# Tuning a minibinder against ADP-ribosylation/crystallin J1

The target is bacterial ADP-ribosylation/crystallin J1.

Target sequence: MRLYRPIGYRELELIANSQFLAFPPRLPSQPIFYPVLNLDYAIQIAKDWNTTDPNSGYAGFVTQFDVDDTYVFQFEVQIVGSSQVHKELWIPAEDLVEFNQHILGEIKIVAAYYGDGFVGKTDTNTNLPIAIDRSIESIESGM

Starting binder: MELSEEEKEKRFQRRYLALIERAFMWAVLEGKAPRDSELFKKLLEWMSKRAEKYRGKLPASEVMKDVEEFLKSQ

Predicted starting complex, target first:
């Protein structure tokens, strides 16, 4: 199943530290992990919510990843808001370690949005924060 | 292993808060409410009086209905 997740700056840093292989553990105040089924829904949150959210560092990023269908089928699809295009899963925080083990391949960043409060520099080639350690290789590809 | 009653209550309160926050985010994104911290605090207070009906089951659709009812009264 292809899933998306809108994230803030700190979560992007932690994902990058995992070599783009895992979502970080949830804080005690974050008992639910919300992957979404619709790209446009993830974009809406990243662009319109995360960019004005101090907890997100005034930046929003859209992750794209694939999860094993037989594992993810156990979670009921939730339809939220007034739109038929607002579908998400509710993954208990205690299940996230197992959920990460069923991610197929790498977590990809497919969009980035920056609000007025964002402090930092971005790479004009990748449109990602320079502080994100793509280690050595990502800057070369942009030159 | 079975959770203590205190641990069950903490788990419920955290999940209830998380769903209220999620519902408020959707309302803001749909243009039904401003992103206003004082409005959200009032929503939390109003929802706290409704917590008892959710202790057995916490369906998204029912949380959304209660949040919308509050927002219409503002």
């Amino acid at each position: 199943m292809r899933l998306y997740r809108p994230i803030g700056y700190r979560e992007l840093e932690l994902i990058a530290n995992s070599q783009f292989l895992a979502f970080p553990p949830r804080l005690p105040s974050q008992p639910i992990f919300y992957p979404v089924l619709n790209l446009d829904y993830a974009i809406q949150i990243a662009k319109d919510w995360n960019t004005t959210d101090p907890n997100s560092g005034y930046a929003g990023f859209v992750t794209q990843f694939d999860v094993d269908d037989t594992y993810v089928f156990q979670f009921e699809v939730q339809i939220v808001g007034s739109s038929q295009v607002h579908k998400e899963l509710w993954i208990p925080a205690e299940d996230l370690v197992e959920f990460n083990q069923h991610i197929l391949g790498e977590i990809k960043i497919v969009a980035a949005y920056y609000g007025d409060g964002f402090v930092g520099k971005t790479d004009t080639n990748t449109n990602l924060p320079i502080a994100i350690d793509r280690s050595i290789e990502s800057i070369e590809s942009g030159m | 292993m079975e959770l203590s009653e205190e641990e069950k209550e903490k788990r419920f309160q955290r999940r209830y808060l998380a769903l209220i926050e999620r519902a408020f985010m959707w309302a803001v994104l749909e243009g039904k409410a401003p992103r206003d911290s004082e409005l959200f605090k009032k929503l939390l207070e109003w929802m706290s009086k409704r917590a008892e009906k959710y202790r057995g089951k916490l369906p998204a659709s029912e949380v959304m209905k209660d949040v919308e009812e509050f927002l219409k009264s503002q």

Every structure and binding outcome here is a prediction, with no experimental measurement behind it.

## 1. R11M/R22E

What R11M/R22E does to predicted binding is weaken it sharply against the starting binder, our first reference. On binder helix 1, R11 forms a salt bridge with target E94, while R22 pairs with target E88 and lies against Y34. The variant cannot be placed reliably, but both positive charges are gone, and E88 may repel the new glutamate.

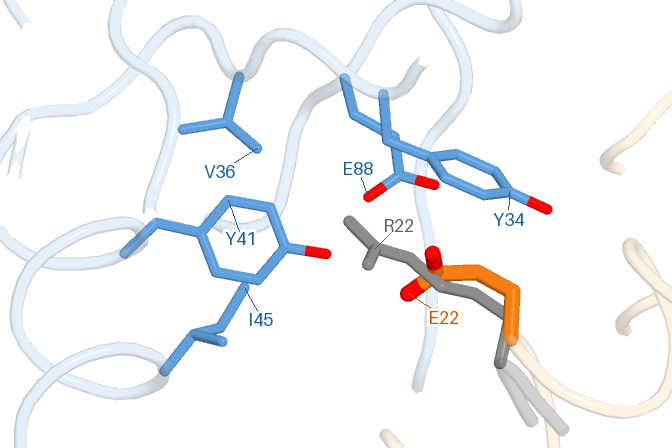
R22E near target Y34 and E88, with the old side chain gray, the new one orange and target residues blue. The close-ups each come from a single predicted structure, whose polar contacts are dashed; the description keeps to bonds found in a majority of the models.

## 2. M25N/R35Y

Put simply, M25N/R35Y is predicted to make the binder stick less tightly. Binder M25 covers target I45 and W49, a greasy patch ill suited to asparagine. From a binder loop, R35 rests on target W49, hydrogen-bonds to its backbone and to T52, and pairs with D53. The new contacts are uncertain, and either edit could be responsible.

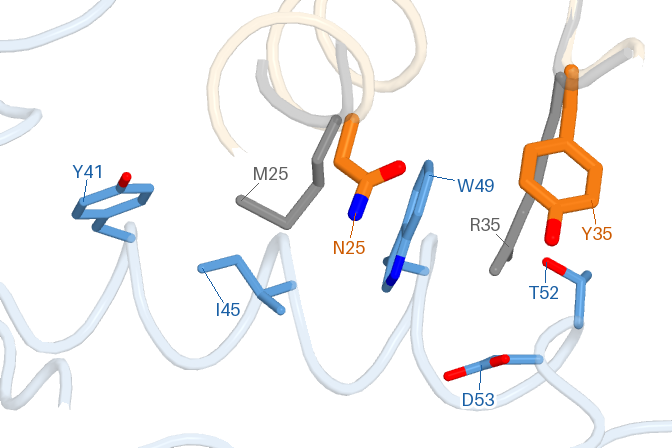
M25N/R35Y overlaid on the reference pose, near target I45, W49, T52 and D53.

## 3. L29N

With L29N, computed binding comes out weaker than for the reference. Late in binder helix 1, L29 nestles against target Q44, D48 and W49. No dependable pose emerges, but polar asparagine probably covers the tryptophan less well.

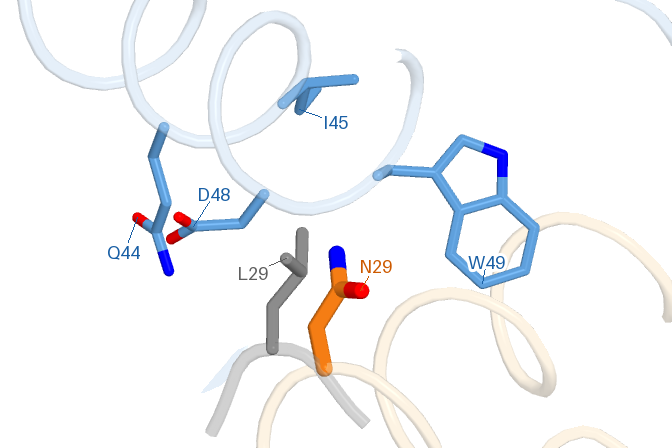
L29N beside target Q44, D48 and W49.

## 4. R22Q/E30Q

Incorporating R22Q/E30Q is expected to reduce affinity. Neutral glutamine cannot reproduce binder R22's salt bridge to target E88, whereas binder E30 only grazes target G81. That makes R22Q the likelier cause, though it is not tested alone and the pose is unresolved.

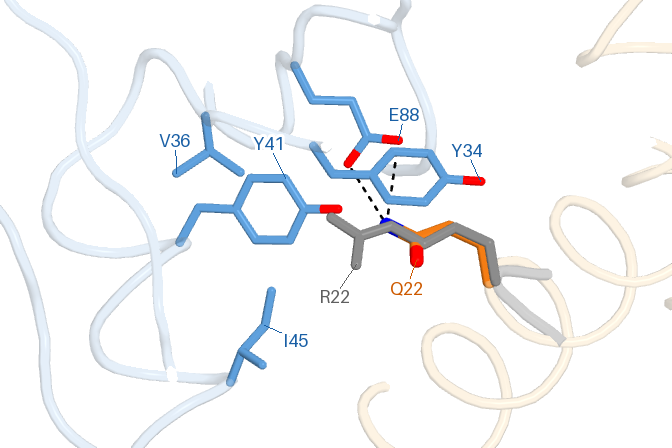
R22Q beside target Y34 and E88.

## 5. L19Y/W26F/R35I

It seems from the prediction that L19Y/W26F/R35I binds less strongly than the reference. Binder L19 touches target I32 and W90, while binder W26 meets target V80 and hydrogen-bonds to Y41. Phenylalanine cannot make that bond, nor isoleucine R35's polar links. Without a reliable pose, the effects remain entangled.

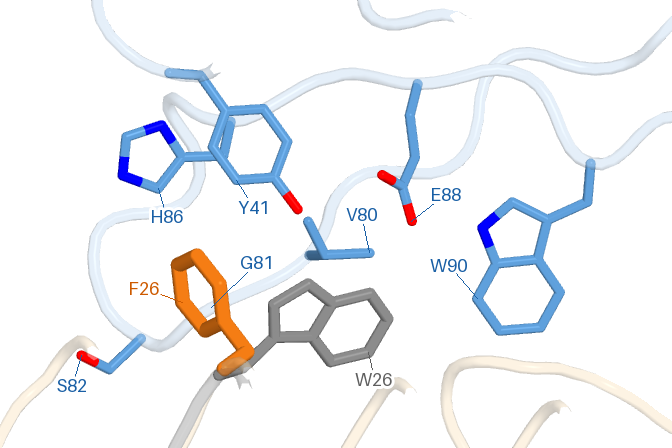
W26F near target Y41, V80 and H86.

## 6. R14E/E30L/R35M

Against the reference, R14E/E30L/R35M is predicted to give a poorer binder. Binder R14 leans on target P31, and binder E30 is peripheral. The new contacts are unclear, but methionine cannot replace R35's bonds to target T52 and D53, a plausible cost.

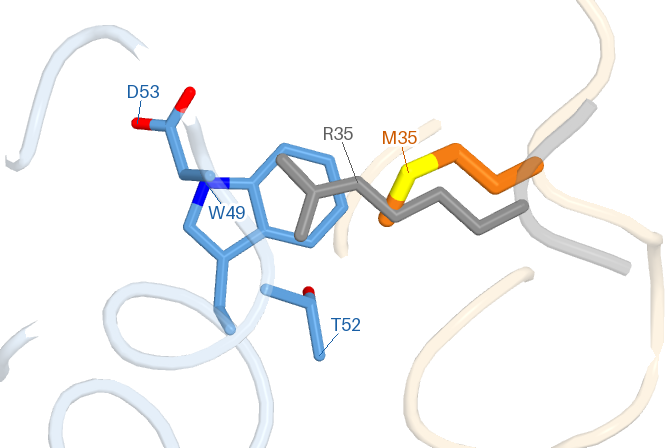
R35M beside target W49, T52 and D53.

## 7. R14K/L29E

What R14K/L29E does to modelled binding is weaken it greatly. Lysine preserves the binder's charge near target P31, while glutamate brings an acid to leucine's place beside target D48 and W49. Repulsion from D48 could explain a steeper fall than with L29N, although the paired edits and uncertain pose leave this open.

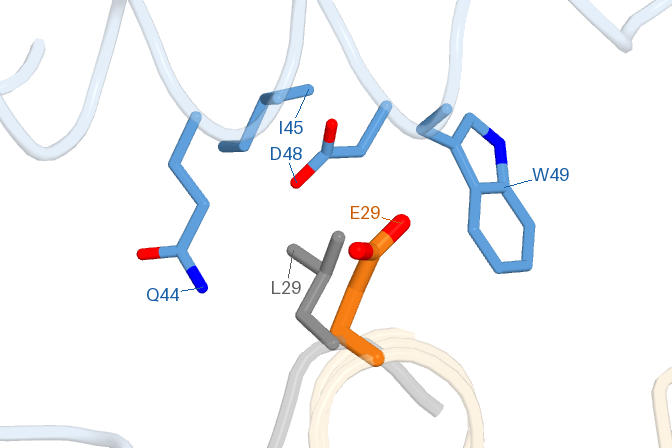
L29E near target Q44, D48 and W49.

## 8. R22W

In short, R22W loosens the binder's predicted grip. Tryptophan could in principle lie against target Y34, but cannot form a salt bridge with target E88. No trustworthy pose shows whether its bulk also interferes.

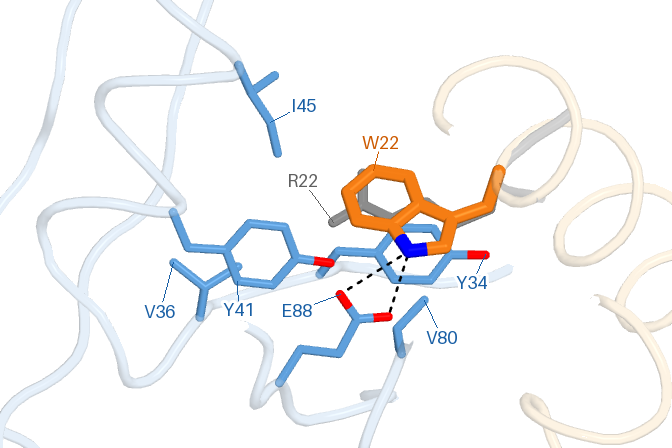
R22W among target Y34, Y41 and E88.

## 9. R22M

With R22M, predicted binding comes out below the reference. Methionine is flexible like arginine but uncharged, and its placement is uncertain. Together with R22W, this suggests that nonpolar contact with target Y34 cannot substitute for pairing with target E88.

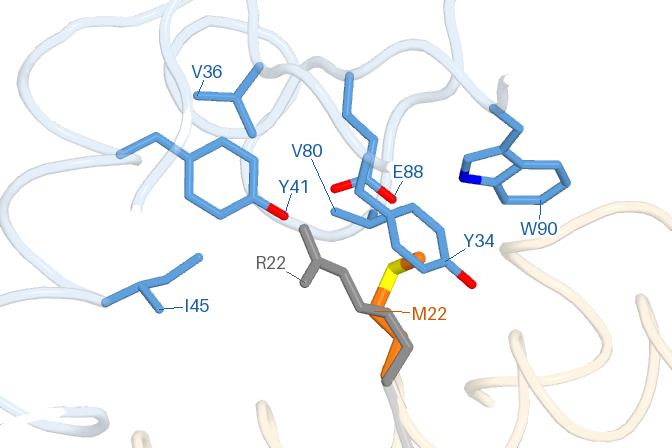
R22M among target Y34, E88 and W90.

## 10. M25L/R35E/A60V

Incorporating M25L/R35E/A60V lowers computed affinity. The edits reshape the binder side chain facing target I45 and W49, reverse the charge facing target D53, and enlarge the helix 3 residue touching target W90. Repulsion from D53 is a reasonable suspect, but there is no dependable pose to check.

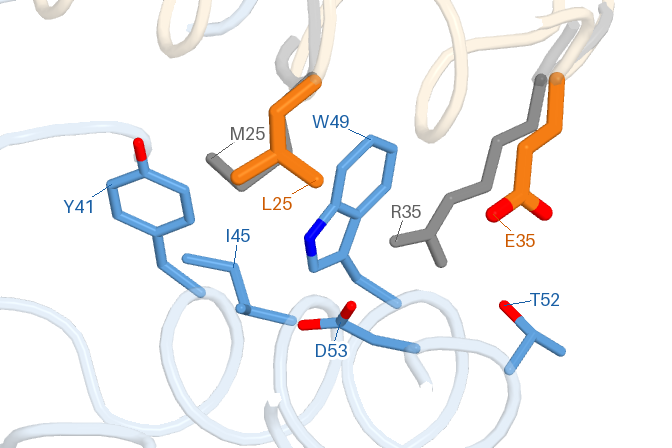
M25L/R35E overlaid on the reference pose, near target I45, W49 and D53.

## 11. E21Q/S61K/V67I

The E21Q/S61K/V67I design seems, by prediction, to bind about as strongly as the reference. These positions on binder helices 1 and 3 make no lasting target contact before or after, which probably explains the indifference. The edits are not kept.

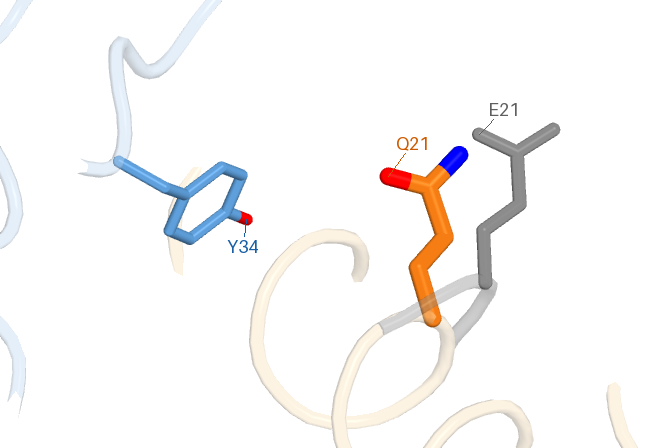
E21Q with target Y34.

## 12. R15Y

Against the reference, R15Y is predicted to leave binding essentially unchanged. On binder helix 1, arginine's contact with target P31 gives way to tyrosine's with target I32, apparently an even trade. R15 stays.

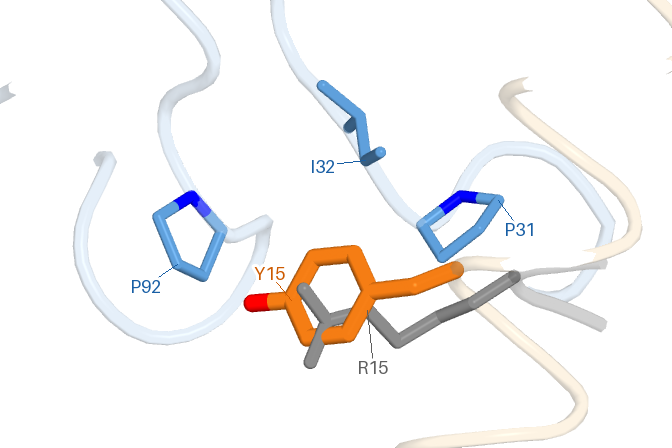
R15Y near target P31, I32 and P92.

## 13. L19I/L29N/K32R

The predicted effect of L19I/L29N/K32R is to weaken binding. Binder L19 faces target I32 and W90, while binder loop residue K32 has no steady partner. The pose is unresolved, but L29N, facing target W49, already hurts alone and could account for the loss.

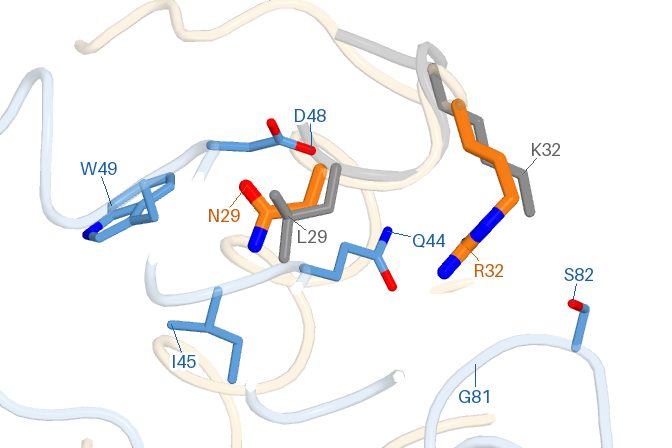
L29N/K32R with target Q44, D48, W49 and G81.

## 14. A23L/W26E

Put simply, A23L/W26E is predicted to make the binder stick more tightly. On binder helix 1, L23 just reaches target V80, where alanine makes no steady contact. Binder E26 keeps the hydrogen bond to target Y41 and the contact with V80, trades packing on Y41 for H86, and hydrogen-bonds to that histidine.

Binder L29 gains a backbone hydrogen bond to target Q44 but leaves D48, and binder R14 leaves target P31. Either edit may supply the gain, and both enter the new reference.

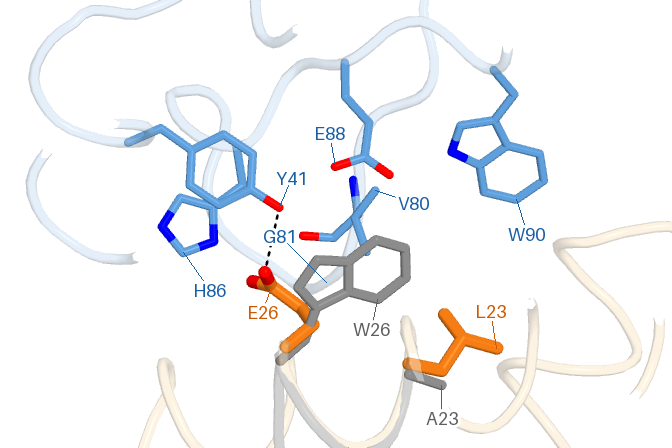
A23L/W26E near target Y41, V80 and H86.

## 15. K10E/E26Y/L58I

With K10E/E26Y/L58I, computed binding comes out stronger than for the reference. Binder Y26 gives up the bond to target Y41, keeps the one to H86, and spreads across V80, G81 and H86. Binder position 10 remains out of contact, and loop residue I58 only brushes target W90.

Binder L19 adds contact with target Y34, and L29 with target I45 and D48, while L29's bond to target Q44 and binder E30's contacts with target G81 and S82 disappear. Tyrosine's combination of ring and hydroxyl plausibly helps, but is not isolated. All three edits carry forward.

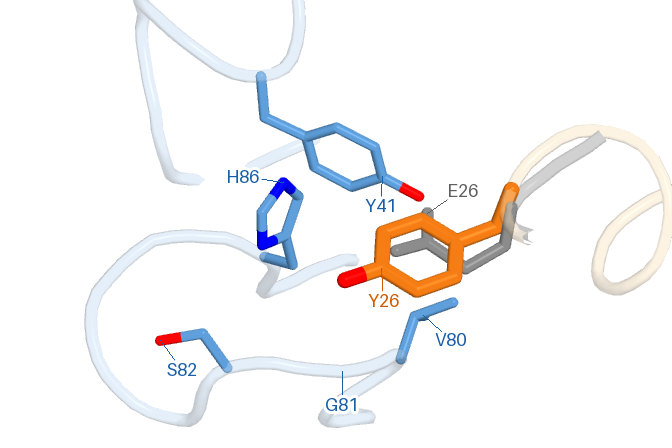
E26Y beside target V80, G81 and H86.

## 16. L19A

Incorporating L19A boosts predicted affinity. The smaller helix 1 residue loses target I32 and Y34 but still touches W90. Meanwhile, binder R15 gains a salt bridge to target E94, binder L23 reaches target W90, and binder A60's backbone hydrogen-bonds to target Q78. Removing bulk may let the surrounding interface settle more favorably. This design becomes the reference.

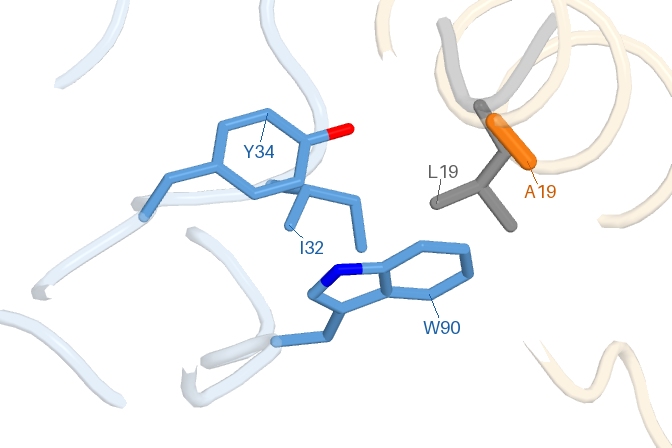
L19A near target I32, Y34 and W90.

## 17. R22Q/Y26E/S61E

It seems from the model that R22Q/Y26E/S61E binds far less strongly than the reference. Binder Q22 still meets target Y34, but a hydrogen bond replaces the salt bridge to target E88. Binder E26 bonds to target Y41 and H86, binder E61 settles against target I79, and binder E30 shifts from target Q44 to G81 and S82.

Contacts remain plentiful, so they alone do not explain the drop. Losing an arginine and adding two acids may suit this acidic surface poorly.

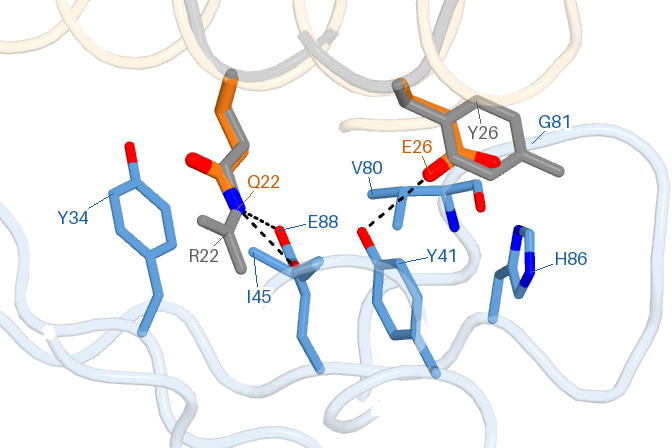
R22Q/Y26E among target Y34, Y41, H86 and E88.

## 18. R15F/E30H/A60Y

Against the reference, R15F/E30H/A60Y is predicted to give a much poorer binder. Binder F15 touches target I32 and P92 but forfeits the salt bridge to E94. Binder H30 keeps the bond to target Q44 and adds contact with H86. Binder Y60 still meets target Q78 and W90 but loses its backbone hydrogen bond.

Binder L23 also leaves target W90, Y26 loses its bond to target H86, and K57 its salt bridge to target E76. Bulk at binder position 60 may disturb the fit, though any of the edits could contribute.

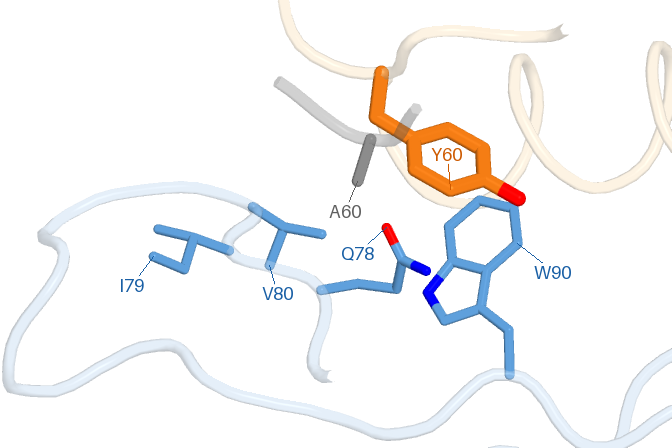
A60Y beside target Q78, I79 and W90.

## What this target wants

The best is design 16, predicted to bind far better than the start and carrying K10E/L19A/A23L/W26Y/L58I.

Final sequence: MELSEEEKEERFQRRYLAAIERLFMYAVLEGKAPRDSELFKKLLEWMSKRAEKYRGKIPASEVMKDVEEFLKSQ

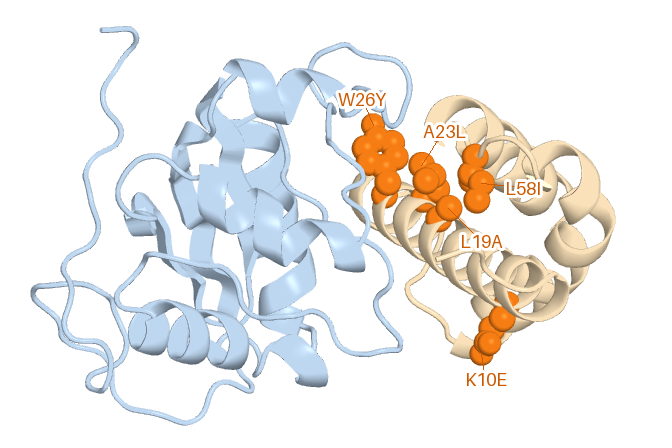
The final complex, with the target pale blue, the binder pale orange and side chains that differ from the start as orange spheres.

The predictions favor positive binder residues opposite the target's acids: R22 at E88, R35 at D53, R11 and R15 at E94, and K57 at E76. The evidence is clearest for R22, while R35 is only ever changed alongside other residues.

They also favor nonpolar M25, V28 and L29 on the binder around target W49, and a hydrogen-bonding ring, Y26, against target V80 and H86. Around target W90, the preferred arrangement is a longer L23 with small A19 and A60, of which only A19's benefit is isolated.

The changes to avoid, by these predictions, are removing the charge at binder position 22 or 35, making position 29 polar or acidic and, more tentatively, enlarging position 60.